Biochemist: This site on a copper-binding protein from Sphingomonadaceae mixes greasy methionines, charged side chains and strand backbone able to take hydrogen bonds. How does a nanobody satisfy all three?

The target is: MKLTHSMRAASILLLVPIATGAFAQAGKPSAAAMKTGNGMGAITAVDAKGGTVTIKHGPIPSIGWPAMTMTFKAAPPSLLKGLRSGQRVAFTARAKGMAAEVTAISPH

The starting nanobody is: QLQLVESGGGLVQAGGSLRLSCTASGSIMQTGWFRQGPGKEREFVAYINTMPYYFYYADSVKGRFTISRDNAKNTLYLQMNSLKSEDTAVYYCAADTPTKGYDDVWGKGTRVTVSS

Structural biologist: Every structure and outcome here is computed, not measured. Numbering runs sequentially along each chain, with no antibody scheme. Initially, binder Y47 lies against target M68, M70 and M98, while binder Q30, Y47 and Y56 hydrogen-bond to the target backbone at T69 or T71. Binder D96 forms a salt bridge with target K73. Each candidate is made from the best design so far, the incumbent, and compared with it.

Biochemist: Suppose I claim that A95M+D96F+D104Y binds better than the start. Do you agree?

Structural biologist: I disagree; it is predicted to bind worse. Binder D96 gives up the charge that pairs with target K73, while A95, grazing target M98, and D104, against target K96, both grow. The candidate has no reliable placement, so its new contacts are unknown.

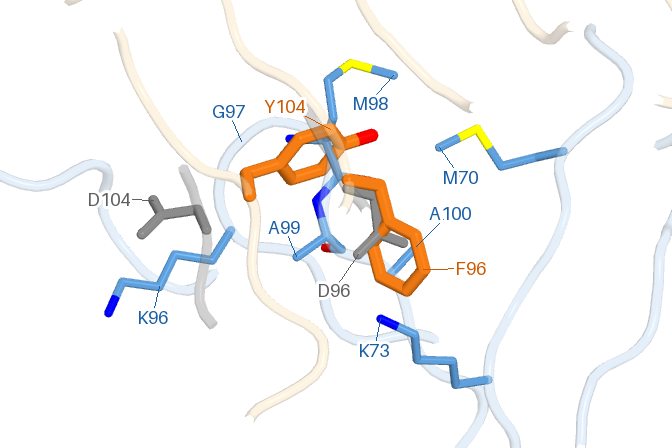
Binder edits D96F+D104Y overlaid on the incumbent's pose, with old side chains gray, new ones orange and target residues, including K73, K96 and M98, blue. Only one of the repeated predictions is pictured each time, with dashes for its possible hydrogen bonds; a bond that most other predictions lack is treated as absent in the text.

Biochemist: Weaker or stronger with M29Y+Q30A+G101Y?

Structural biologist: Weaker, by prediction, and without a trustworthy pose. In the incumbent, binder M29 and Q30 meet the target's M70–T71 stretch, and binder G101 bonds through its backbone to target K73. Alanine lacks glutamine's reach and amide, which may contribute.

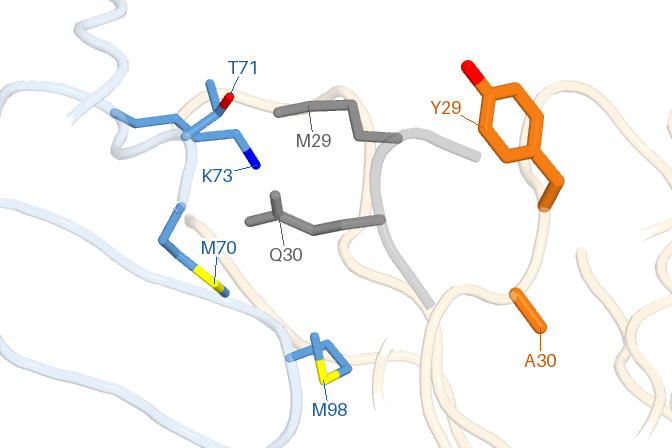
M29Y+Q30A overlaid on the incumbent's pose, near target M70, T71 and K73.

Biochemist: Could Q30W+D96Y boost affinity?

Structural biologist: No, it likely lowers the predicted affinity. Bulky rings replace the binder's partners for the target's T71 backbone and K73 charge. Losing those polar links is a plausible cause, though no dependable complex emerges to show it.

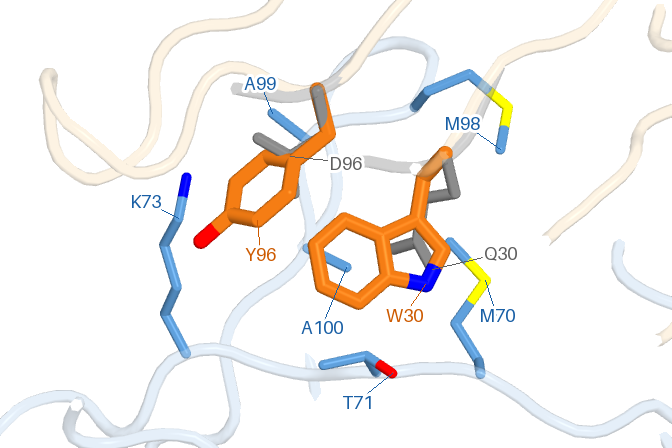
Q30W+D96Y overlaid on the incumbent's pose, near target M70, T71 and K73.

Biochemist: Can Y56D+A94I+D104W out-bind the incumbent?

Structural biologist: No, its predicted binding falls short, and its position is uncertain. Binder Y56 rests on target M68 and T69, a surface that a short, charged aspartate would probably cover poorly. The other edits add bulk near target M98 and K96, so the blame cannot be assigned.

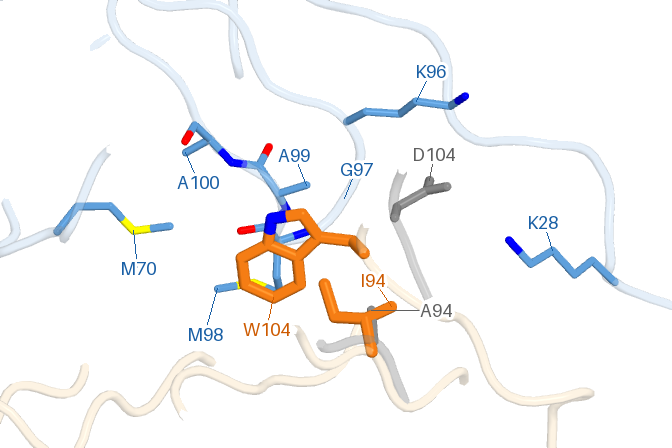
A94I+D104W overlaid on the incumbent's pose, near target K96, G97 and M98.

Biochemist: What does Q30S+Y102R do to binding?

Structural biologist: Predicted binding weakens, with no settled pose. Binder Y102 lies against target M34, R94 and E101; an arginine there might attract the glutamate but repel the other arginine. Serine may also be too short to keep binder Q30's bond to target T71.

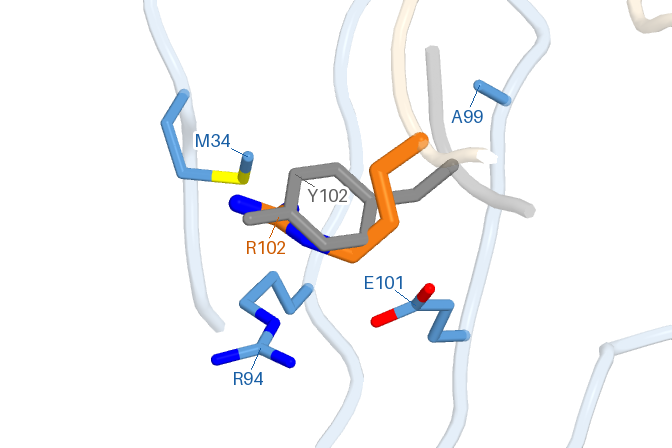
Y102R with target M34, R94, A99 and E101.

Biochemist: Does Y54E+K100N+G101Y reduce binding?

Structural biologist: No, predicted binding holds about level. Binder position 54 trades packing for a hydrogen bond to target T69, and position 100 still only brushes target K73. Binder Y101 loses glycine's bond to that lysine, and Y102 leaves target M34 and R94, but binder N49 gains a bond to the target's T69 backbone. Gains and losses may cancel. The start remains the incumbent.

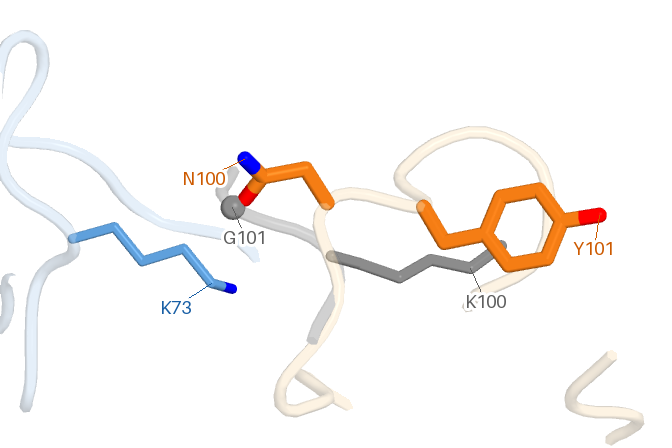
K100N+G101Y near target K73, with the incumbent overlaid on the candidate's pose.

Biochemist: Agree or disagree: D96Y+G101F+D104E binds better than the incumbent?

Structural biologist: Disagree; computed binding is worse, and the complex is too uncertain to read. D104E keeps its charge beside target K96, but the other edits alter two binder residues that hold target K73, which may be the greater cost.

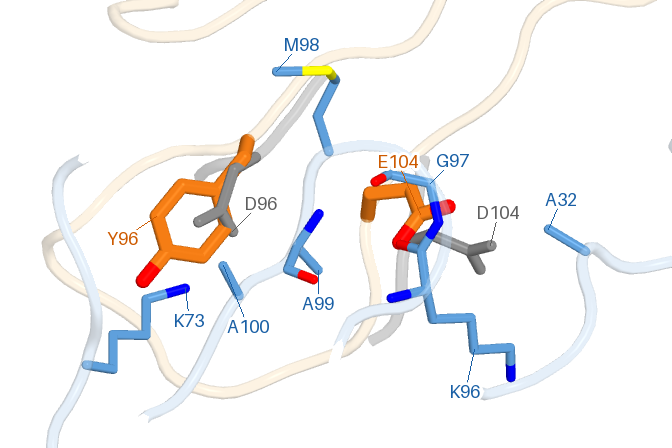
D96Y+D104E overlaid on the incumbent's pose, near target K73, K96 and M98.

Biochemist: Is binding weaker or stronger with Y47R+A94L+D104R?

Structural biologist: It is expected to be weaker. Binder Y47's ring, which suits the target's methionine cluster, gives way to a charged group, and binder R104 brings positive charge toward target K96. Both look unfavorable, but without a credible pose that remains inference.

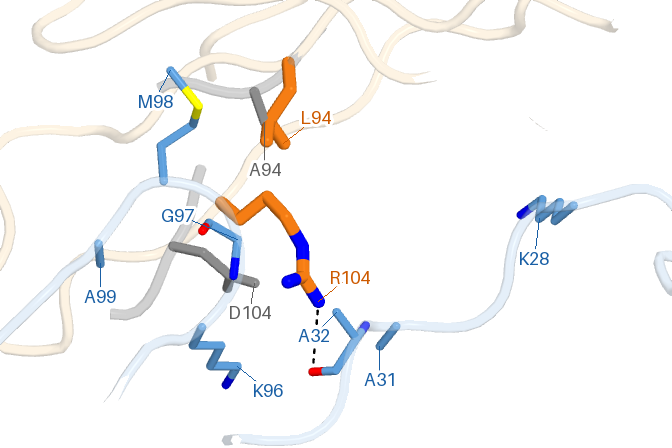
A94L+D104R with target A32, K96, G97 and M98.

Biochemist: Could P52D+Y54E+P98G raise affinity?

Structural biologist: Yes, the predicted gain is large. Binder P52 has no steady contact, whereas D52 hydrogen-bonds to target T69, whose hydroxyl suits a carboxylate. Binder position 54 lets go of that threonine, and binder N49 gains a bond to its backbone. Binder Y102 picks up target A100, although D96 loses target M98 and T97 its bond to target K73.

Binder G98, like the proline before it, only skims target K73. Removing two prolines may let the loops settle differently, but no edit can be credited alone. All three carry forward in the new incumbent.

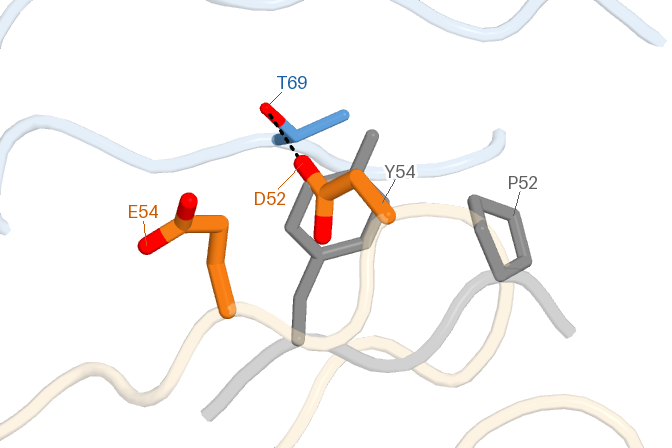
P52D+Y54E with target T69.

Biochemist: Can Y56R+D96G+Y102S out-bind this incumbent?

Structural biologist: No, it is predicted to fall short. Binder G96 loses the salt bridge to target K73, and S102 merely brushes target E101, where tyrosine covers a broad patch. Binder R56 keeps target M68 but bonds to the backbone of target A67 instead of T69. Binder E54 gains contacts with target M68 and T69, apparently too little compensation.

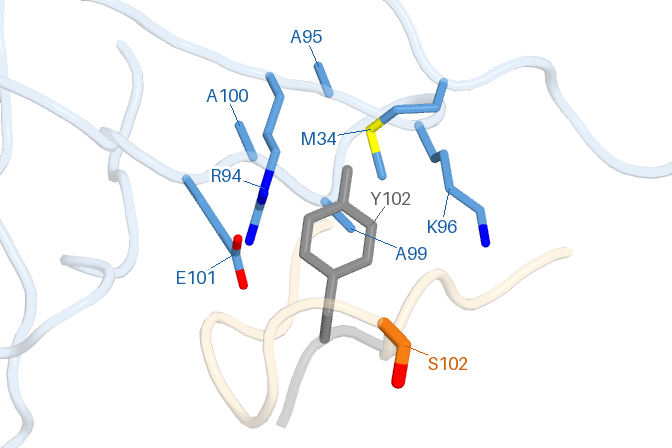
Y102S with target M34, A95, K96, A100 and E101.

Biochemist: What follows from T31A+G32L+Y102R?

Structural biologist: Modelled binding becomes far weaker, and the binder shifts. Its position 31 stays marginal, and L32 now presses on target M98, but binder F34 loses that methionine and Q30 loses target M70. Binder R102 abandons the tyrosine's patch and only grazes target K73. The new packing seems to come at the expense of established contacts.

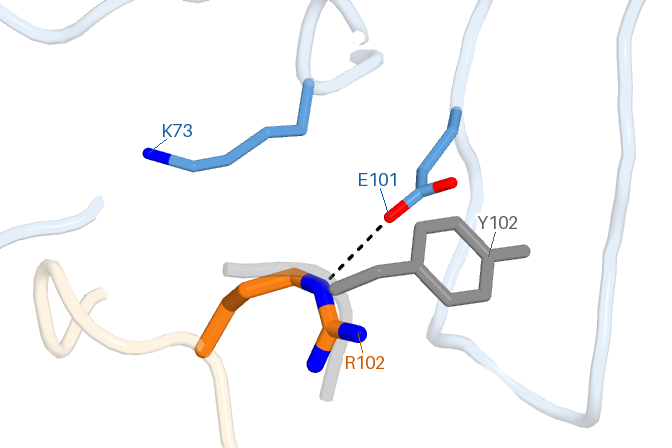
Y102R near target K73 and E101, with the incumbent overlaid on the candidate's pose.

Biochemist: Does G32D+D96A+Y102F reduce binding?

Structural biologist: Yes, predicted binding drops sharply, leaving no reliable pose. The binder gains a charge near nonpolar target M98, loses its partner for target K73 and sheds the hydroxyl at position 102. This candidate cannot separate those effects.

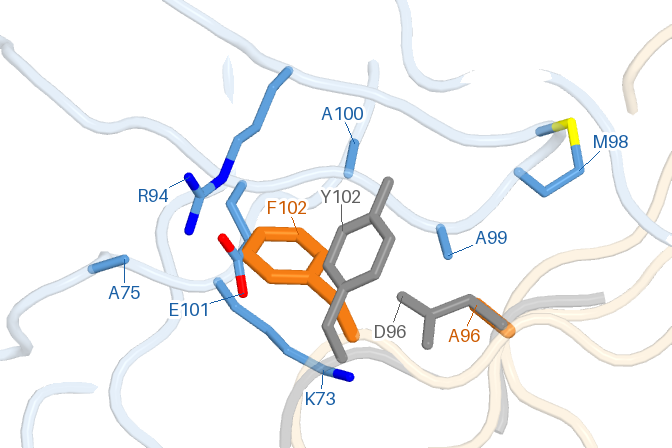
D96A+Y102F overlaid on the incumbent's pose, near target K73, R94 and E101.

Biochemist: Take the claim that M29L+Y47W+N49K improves binding. Do you agree?

Structural biologist: I disagree; it is predicted to bind far worse. Binder W47 keeps only target M98, losing M68, M70 and the T69 backbone bond. Binder K49 still bonds to that backbone, while L29 has no lasting contact. The pose moves, taking binder Q30 off target M70 and M98, and new links, including a salt bridge from binder D103 to target K96, apparently cannot compensate.

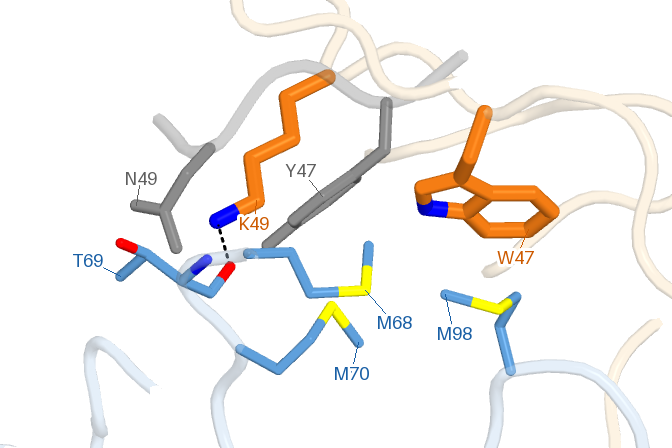
Y47W+N49K with target M68, T69, M70 and M98.

Biochemist: Q30L+Y56M+D96L: weaker or stronger?

Structural biologist: Far weaker in the prediction, with no convincing placement. Binder Q30 bonds to the target backbone at T71 and M98, Y56 to target T69, and D96 pairs with target K73. Nonpolar side chains can do none of this, which suggests that greasiness alone is insufficient even among methionines.

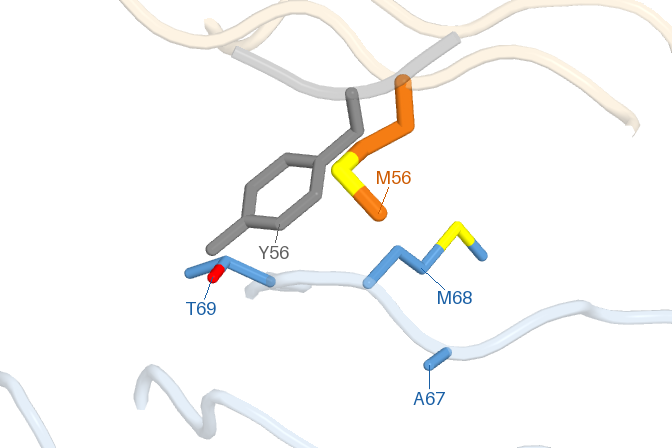
Y56M with target A67, M68 and T69.

Biochemist: Might Q30S+A94F+D96W boost affinity?

Structural biologist: No, expected affinity falls steeply, and the pose is unresolved. The binder again loses its Q30 amide and D96 charge, and two large rings may crowd the region around target M98.

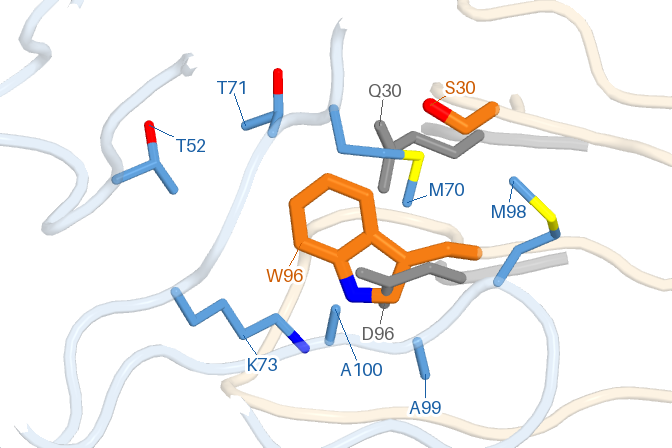
Q30S+D96W overlaid on the incumbent's pose, near target M70, K73 and M98.

Biochemist: Can N49Y+Y102F out-bind the incumbent?

Structural biologist: Yes, it is predicted to. Binder Y49 exchanges a bond to the target's T69 backbone for packing against target T54 and T69. Binder F102 loses tyrosine's bond to the target's K96 backbone but keeps its packing and adds target R94 and A99. Binder E54 also gains a bond to target T69, and the binder's T99 backbone one to target K73.

Rings plausibly suit the threonine methyl groups and the long carbon stems of the charged residues, though neither edit is isolated. Both carry forward.

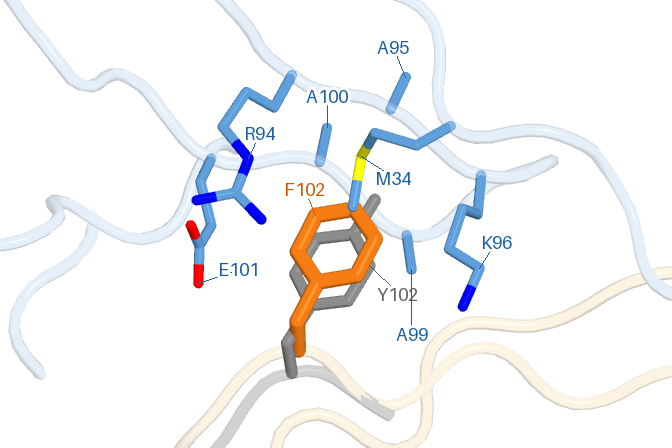
Y102F with target M34, R94, K96, A99 and E101.

Biochemist: What consequence does D96Y+G101E have?

Structural biologist: Predicted binding becomes weaker. Binder Y96 leans on target K73 and M98 but cannot form the salt bridge. The binder's new E101 loses glycine's backbone bond to target K73 and sits near the target's own E101, where like charges probably repel.

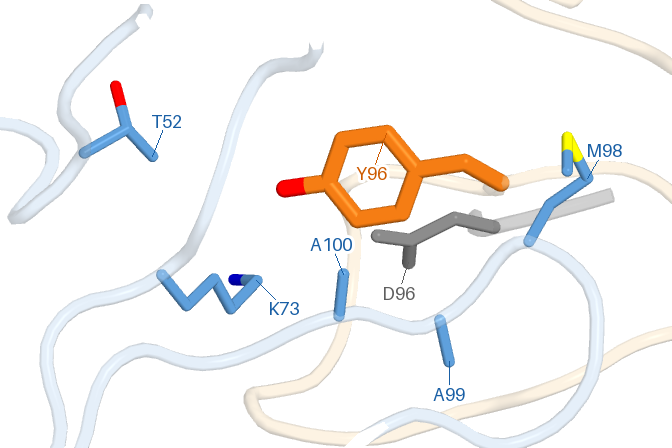
D96Y with target K73, M98 and A99.

Biochemist: Which design ranks highest overall?

Structural biologist: The one carrying N49Y+P52D+Y54E+P98G+Y102F. It is predicted to bind far better than the start, with a confidently modelled interface.

Its sequence is: QLQLVESGGGLVQAGGSLRLSCTASGSIMQTGWFRQGPGKEREFVAYIYTMDYEFYYADSVKGRFTISRDNAKNTLYLQMNSLKSEDTAVYYCAADTGTKGFDDVWGKGTRVTVSS

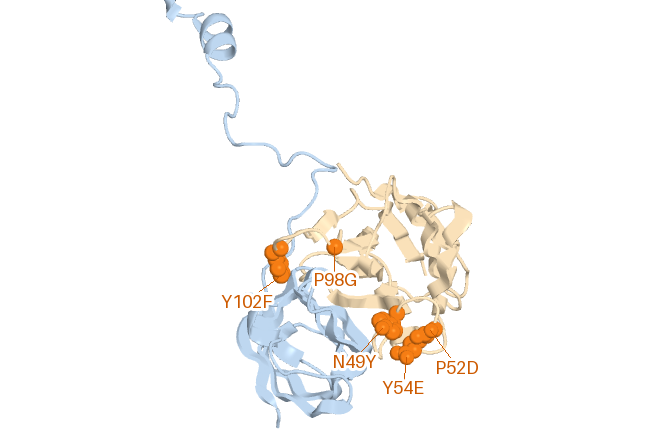
The whole final complex, with the target pale blue, the binder pale orange and side chains that differ from the start as orange spheres.

Biochemist: So what does this target want from a binder?

Structural biologist: The predictions favor aromatic packing held in place by polar anchors. On the binder, Y47 covers target M68, M70 and M98, Y49 and Y56 lie around target T69, and F102 fills the patch formed by target M34 and the stretch from R94 to E101. Binder F34, F44 and W106 add packing, though no candidate tests them. The anchors are binder Q30, Y47 and Y56, which bond to target backbone, and binder D96, which holds target K73 with help from the T99 and G101 backbones. Acids at binder 52 and 54 with glycine at 98 are favored as a set, and binder D104 pairs with target K96.

The predictions disfavor candidates that replace binder Q30, Y47, Y56 or D96, remove the ring at binder 102, or bring like charges toward target K96 or E101. Since the edits all come in groups, the firmest advice rests on the most repeated pattern: keep the binder's amide at 30 and its carboxylate at 96.